# A helical minibinder against a putative redox protein from Caldisphaera lagunensis

This site mixes leucine, isoleucine and methionine with charged and amide side chains, mostly on helices. A binder has to cover the nonpolar surface without leaving the polar groups short of partners. The target is a putative redox protein and regulator of disulfide bond formation from Caldisphaera lagunensis, and the binder has 77 residues and three helices. All structures and binding effects here are model predictions, not experimental findings.

Target sequence: MLNTYKLVYLLNEKVENLSELPPLPPAKILSKSSEGMIVFISNPEFSIKVGERNDKDRGFPTPLEVFVSSLAACETITFKAIAKNMLNVIPEVSTEIDGNFEWGKGLRSVNILMKVKGLKEEDANIIFEMTKNTCPVYVTVKNSGAEIKEKLIVE

Starting binder: NDEEFEQKYNNLFMLGGIIAIYGSSKIDPDVGKALMSIFRRLMRAMNSDDTTEAEFDKVFSEAVKFVIKALDDLMSQ

Co-folded model of the target and the binder:
């Protein structure tokens, strides 16, 4: 039997060697704008419009909203995927995120509220911890140094 | 220290989540149940005032062994 020191060493070694796993799919897109301030973000699979906020038109997200949306979507999808694969359950999940940005500094803080239906609280807490440490967008935000406040509500 | 504990705790949960995501089409349902069972025991040990350091270390060691084994099995396929 390996002692605790050797086990922690092996754990850390596995983390350092995660590049041996198949890589995550690359994210490749084109941003194009011809007239006005509307930007088309696309690749062969999808196209979305992004633009400036104005008082009269709320049809498109802003770049800051798209950034925060990627975190919310990543956490939602990752949580559901872990639940499916570990428990054979696809829970109902919503993720609300409030991101705070500062001129010259970028993202300073995020507040994350995840609501989950269809799991016991104990299981949802476990999957939430796995989600935070597995979601590449969350890991990117954490590494940026932004303050993160997060809450899980099990309904 | 608290920072060192947090890092190994986060690493263990990260590997658990990666096994769940990476092996999504290949995880034996019994392996998924066993992983959840071990993480339940770990979380209960962490949250209980009655758990001794030795009892926690035992559960943590079992979790690490299982996660490493499960990851190695997935990568060998």
């Amino acid at each position: 039997m390996l002692n605790t020191y050797k086990l922690v060493y092996l754990l850390n070694e596995k983390v350092e060697n995660l590049s041996e796993l198949p890589p995550l799919p690359p994210a490749k897109i084109l941003s194009k704008s011809s007239e006005g301030m509307i930007v088309f973000i696309s690749n062969p699979e999808f196209s979305i419009k992004v633009g400036e906020r104005n008082d009269k038109d709320r049809g498109f997200p802003t770049p800051l909203e798209v950034f925060v949306s990627s975190l919310a979507a990543c956490e939602t999808i990752t949580f559901k995927a872990i639940a499916k694969n570990m428990l054979n359950v696809i829970p109902e999940v919503s993720t609300e995120i409030d991101g705070n940005f500062e001129w010259g500094k970028g993202l300073r803080s995020v507040n994350i509220l995840m609501k989950v239906k269809g799991l016991k609280e104990e299981d949802a807490n476990i999957i939430f911890e796995m989600t935070k440490n597995t979601c590449p967008v969350y890991v990117t935000v954490k590494n940026s140094g932004a303050e993160i406040k997060e809450k899980l509500i099990v309904e | 220290n608290d920072e060192e504990f947090e890092q190994k705790y986060n690493n263990l949960f990260m590997l658990g989540g990666i096994i769940a995501i990476y092996g999504s089409s290949k995880i034996d349902p019994d392996v998924g149940k066993a992983l959840m069972s071990i993480f339940r025991r770990l979380m209960r040990a962490m949250n209980s005032d009655d758990t001794t350091e030795a009892e926690f270390d035992k559960v943590f060691s079992e979790a690490v062994k299982f996660v490493i084994k499960a990851l190695d099995d997935l990568m060998s396929q």

Each trial makes substitutions in the binder and is compared with the parent sequence, the best design up to that point.

## Trial 1: F39Q, R44Y, V64Y

The verdict on F39Q, R44Y and V64Y is greatly reduced predicted binding. In helix 2, Gln39 keeps target Met130 but gives up Ile126, and Tyr44 loses arginine's salt bridge to target Glu122 without finding another steady partner. Tyr64 in helix 3 adds target Leu10. The helix 2 losses plausibly outweigh that gain.

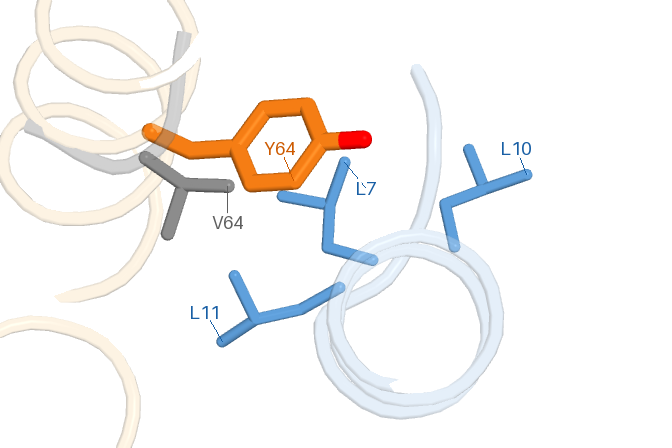
V64Y with target Leu7, Leu10 and Leu11, showing the old side chain in gray, the new in orange and target residues in blue. Here and below, any dashes link polar atoms that lie close in one sampled model; some don't hold up in repeat predictions, and the text doesn't count them.

## Trial 2: Y22Q, S61L

Y22Q and S61L in the binder are predicted to leave binding about as is. Gln22 in helix 1 only grazes the target's Leu21–Pro22 loop, where the tyrosine rests. Leu61 in helix 3 trades a hydrogen bond to target Thr4 for packing against Thr4 and Leu7. Gains and losses may cancel.

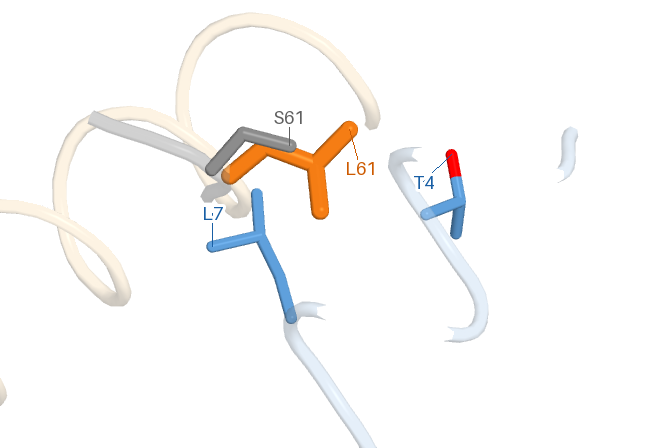
S61L with target Thr4 and Leu7.

## Trial 3: M14T, G17T

With M14T and G17T present, the binder's hold is predicted to loosen. The short Thr14 gives up methionine's packing on target Val15 and Asn133. Thr17 gains contact with target Ile82, Met130 and Thr134, including a hydrogen bond to the Met130 backbone. Lost reach at 14 or crowding at 17 could be responsible.

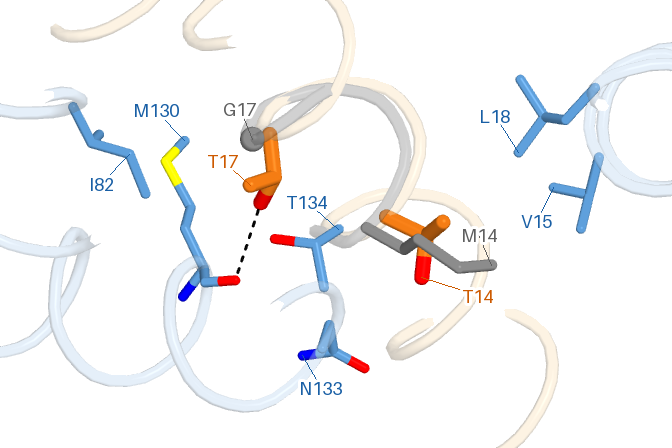
M14T and G17T with target Val15, Leu18, Ile82, Met130, Asn133 and Thr134.

## Trial 4: R40F, L71K

For R40F and L71K, the verdict is much weaker predicted binding. Phe40 still lies against target Glu122 and Ile126 but cannot form arginine's salt bridge to Asp123. Lys71 leaves target Lys14, perhaps repelled by its like charge. Either change could be costly.

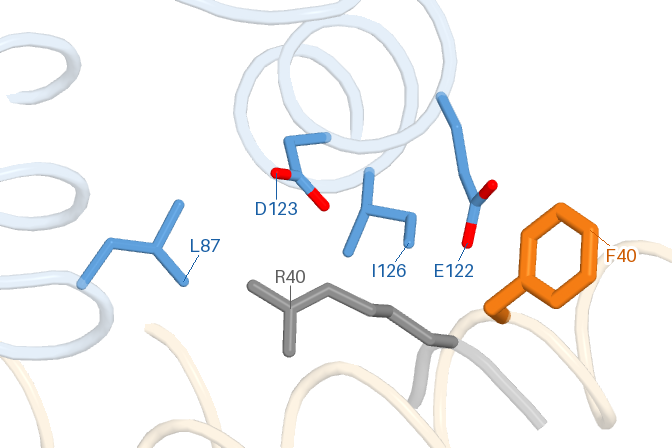
R40F with target Leu87, Glu122, Asp123 and Ile126.

## Trial 5: M36L, M75H

M36L and M75H leave modelled binding essentially unchanged. Leu36 covers the same target residues as methionine (Met86, Leu87, Asp123 and Ile126), suggesting that another nonpolar side chain can serve here. His75, near the binder's end, keeps target Glu20 and releases Leu21.

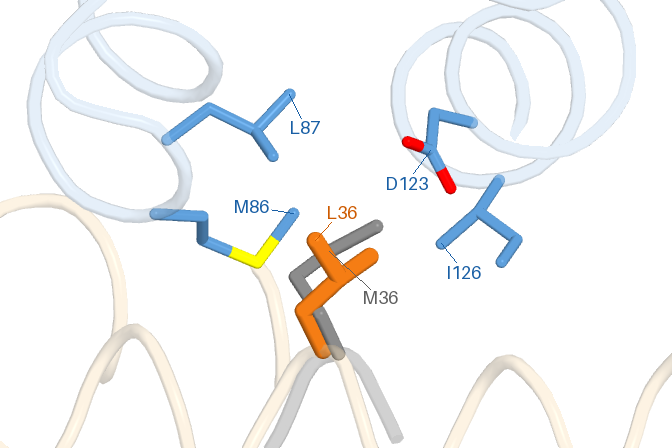
M36L with target Met86, Leu87, Asp123 and Ile126.

## Trial 6: K8V, R40K

Given K8V and R40K, the predicted grip holds. Lys40 loses target Ile126 but preserves the salt bridge to Asp123, while binder Val8 settles against target Val8. Set beside the phenylalanine variant, this suggests that positive charge matters more at 40 than the exact side chain.

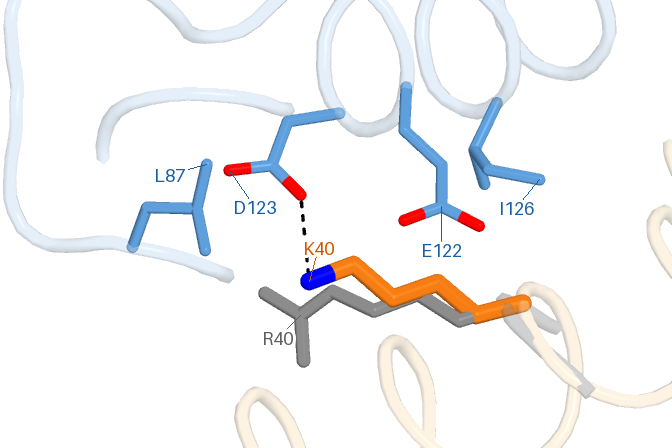
R40K with target Leu87, Glu122, Asp123 and Ile126.

## Trial 7: S61N, L71Y

The verdict on S61N and L71Y is improved predicted binding. Asn61 keeps the hydrogen bond to target Thr4 and also packs against Thr4 and Leu7, combining what serine and leucine offer separately. The larger Tyr71 extends from target Lys14 to Leu18. Either may contribute, and both enter the parent sequence.

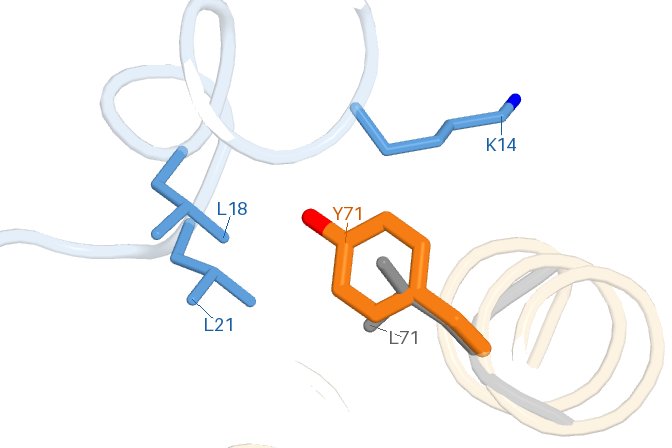
L71Y with target Lys14, Leu18 and Leu21.

## Trial 8: G16Q, M36R, R44F

G16Q, M36R and R44F are predicted to weaken binding sharply. Arg36 hydrogen-bonds to the backbone of target Met86 but leaves Asp123 and Ile126, placing a charge by a largely nonpolar patch. Phe44, like tyrosine earlier, forfeits the bridge to target Glu122. Gln16 presses against target Met130, where there may be little room. Their separate costs are unknown.

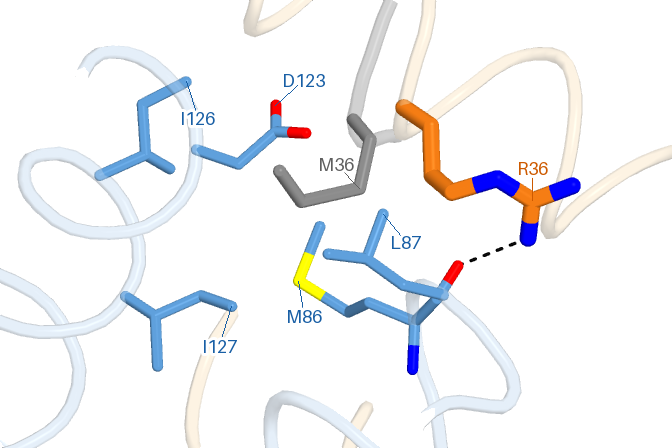
M36R with target Met86, Leu87, Asp123, Ile126 and Ile127.

## Trial 9: N11W, K33L, F39W

With N11W, K33L and F39W, the modelled hold loosens. Trp11 covers target Leu11, Asn12 and Val15 but lacks the hydrogen bond to Asn12. Leu33 picks up target Leu87, and Trp39 keeps phenylalanine's partners. Binder Met14, Ile18 and Ile68 each lose contact elsewhere, so the bulky rings may disturb the fit.

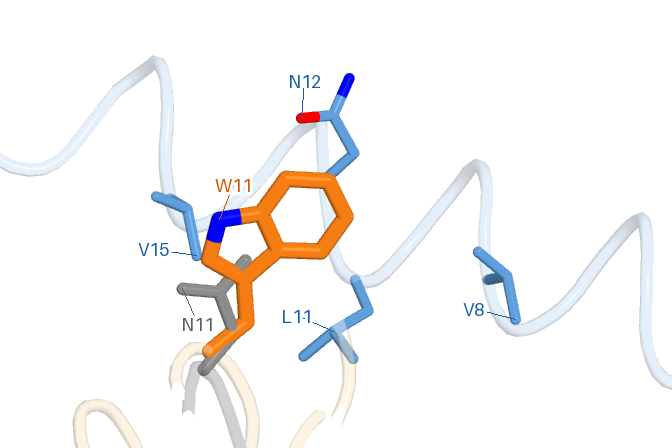
N11W with target Val8, Leu11, Asn12 and Val15.

## Trial 10: S24G, M36F

S24G and M36F leave predicted binding much as it is. Phe36 keeps methionine's partners and also reaches target Ile127 and Met130, while position 24 only brushes target Asn85 either way. Broader contact brings no clear gain in this pairing.

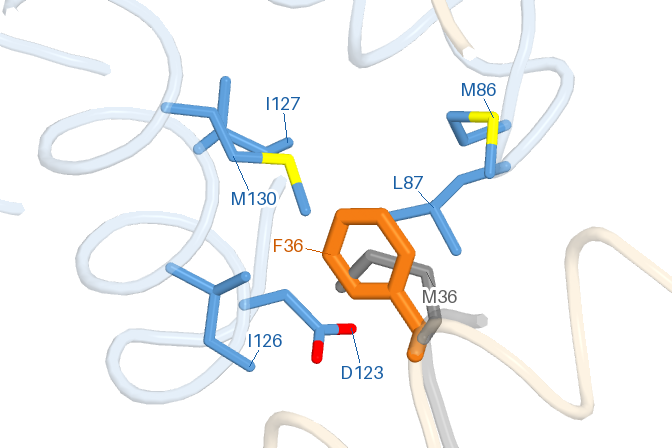
M36F with target Met86, Leu87, Asp123, Ile126, Ile127 and Met130.

## Trial 11: I21L, G32K, M36F

Provided I21L, G32K and M36F are present, the hold is predicted to tighten. Binder Leu21 keeps target Ile82 and exchanges Ala81 for Thr78 and Thr134. Lys32, replacing a glycine with little contact, lies along target Met86 and hydrogen-bonds to the Asn85 backbone. Phe36 again reaches target Ile127. Since M36F brings no gain alongside S24G, the improvement probably needs one or both of its new companions. All three join the parent sequence.

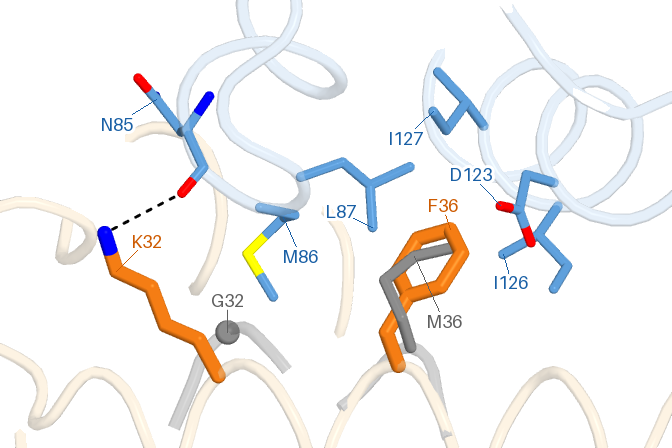
M36F and G32K with target Asn85, Met86, Leu87, Asp123, Ile126 and Ile127.

## Trial 12: N11K, I18V

The verdict on N11K and I18V is unchanged predicted binding. Unlike tryptophan, Lys11 retains the hydrogen bond to target Asn12 as well as packing on Leu11 and Val15. The smaller Val18 keeps target Leu18 and drops Thr134 at no evident cost.

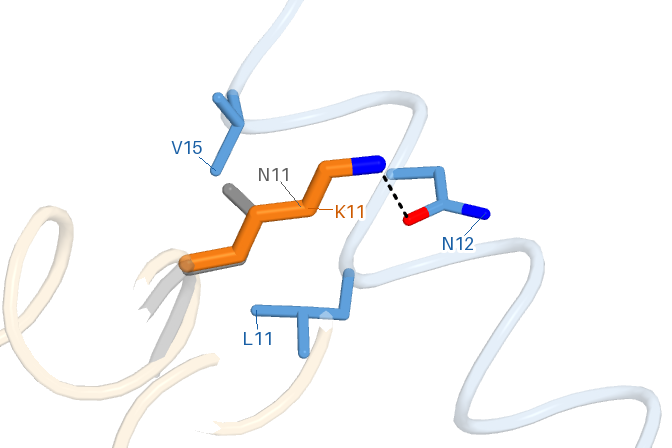
N11K with target Leu11, Asn12 and Val15.

## Trial 13: N11K, M14K

N11K and M14K make little difference to computed binding. Lys11 behaves as before. Binder Lys14 matches methionine's reach across target Val15, Leu18 and Asn133 and adds a hydrogen bond to the Asn133 backbone. The contrast with threonine suggests that length is useful here.

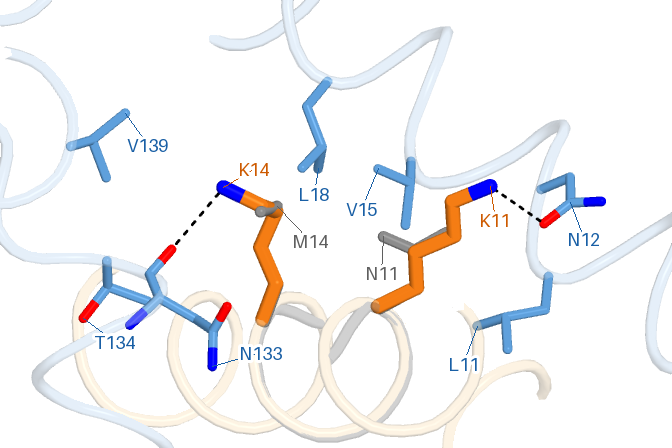
M14K and N11K with target Leu11, Asn12, Val15, Leu18, Asn133, Thr134 and Val139.

## Trial 14: M43Y, K65E

With M43Y and K65E, the binder's grip is expected to hold. Tyr43 spreads from target Ile126 onto the polar Glu122 and Asn125, apparently to little benefit. Position 65 stays against target Leu7 despite the charge reversal, consistent with a contact made through the side chain's carbons.

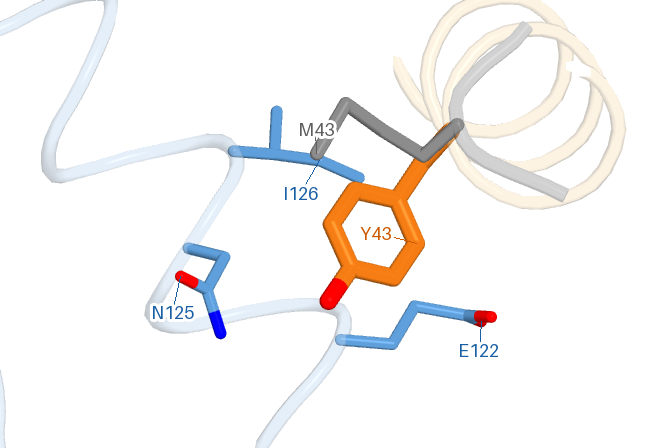
M43Y with target Glu122, Asn125 and Ile126.

## Trial 15: N11K, I18V, M75Q

For N11K, I18V and M75Q, the prediction is again similar binding. Lys11 and Val18 repeat their earlier contacts, and Gln75 largely withdraws from target Leu21. As with histidine at 75, that contact appears dispensable.

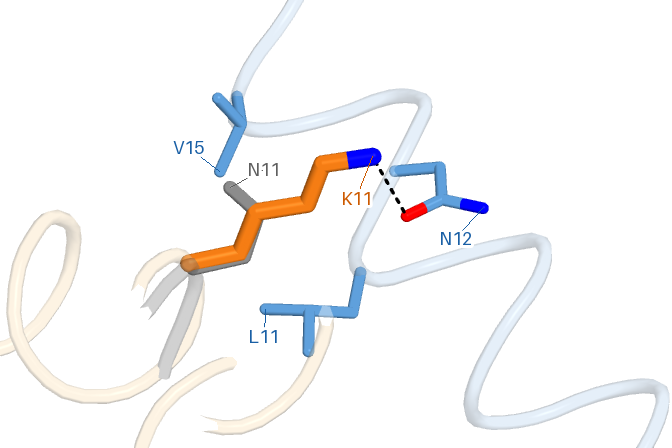
N11K with target Leu11, Asn12 and Val15.

## Trial 16: K8Q, I18V, S24P

K8Q, I18V and S24P leave predicted binding roughly level. Gln8 keeps target Val8, and Val18 again releases target Thr134. Pro24 stays against target Asn85 but cannot make the hydrogen bond that serine forms in the parent sequence, which suggests that this bond adds little.

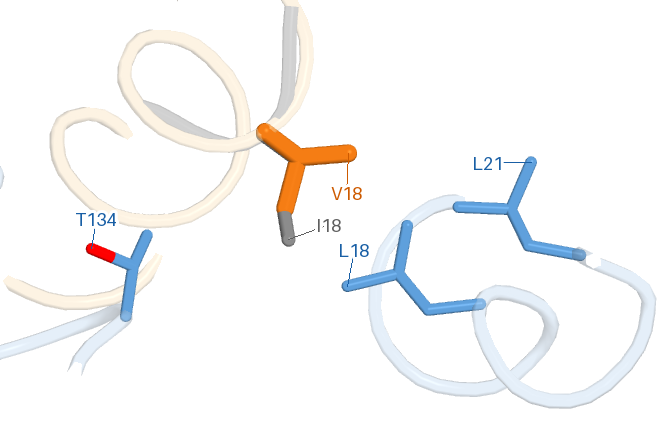
I18V with target Leu18, Leu21 and Thr134.

## The resulting design

The best design comes from trial 11 and carries I21L, G32K, M36F, S61N and L71Y. It is predicted to bind better than the starting binder, with a confidently modelled interface.

Final binder: NDEEFEQKYNNLFMLGGIIALYGSSKIDPDVKKALFSIFRRLMRAMNSDDTTEAEFDKVFNEAVKFVIKAYDDLMSQ

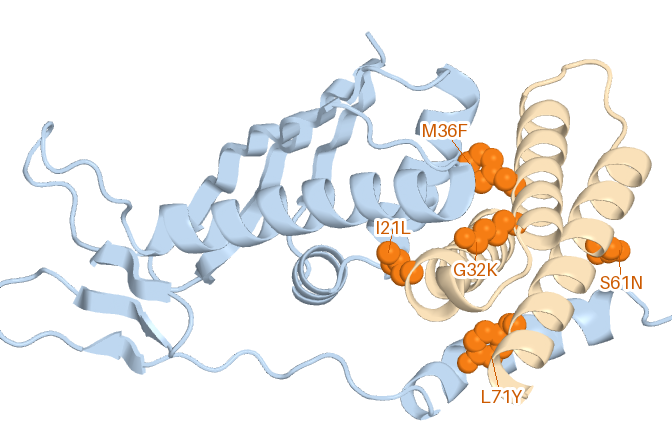
The final complex, with the target in pale blue, the binder in pale orange and side chains that differ from the start as orange spheres.

## What the target wants from a binder

Because substitutions come in groups, preferences at single positions are inferences. The predictions favor nonpolar cover over the target's Ile82, Met86, Leu87, Ile126 and Met130, supplied by binder Phe13, Ala20, Leu21, Phe39 and a nonpolar residue at 36. Beside this patch they favor positive charge: arginine or lysine at binder 40 for target Asp123, and arginine at 44 for target Glu122. Binder Lys32 adds a hydrogen bond to the target's Asn85 backbone.

Along the target's N-terminal stretch, the favored binder has a hydrogen-bonding side chain at 11 for Asn12, a long one at 14 for Val15, asparagine at 61 for Thr4 and tyrosine at 71 for Lys14 and Leu18. Binder positions 8, 18, 24, 43, 65 and 75 tolerate the alternatives tried.

Designs with weaker predicted binding suggest avoiding aromatic residues at binder 11, 40 or 44, arginine at 36, lysine at 71, threonine at 14, glutamine or tryptophan at 39, and larger side chains in place of Gly16 or Gly17. Extra contact alone does not reliably improve the prediction, and every trial that replaces a salt-bridging arginine with a ring fares much worse.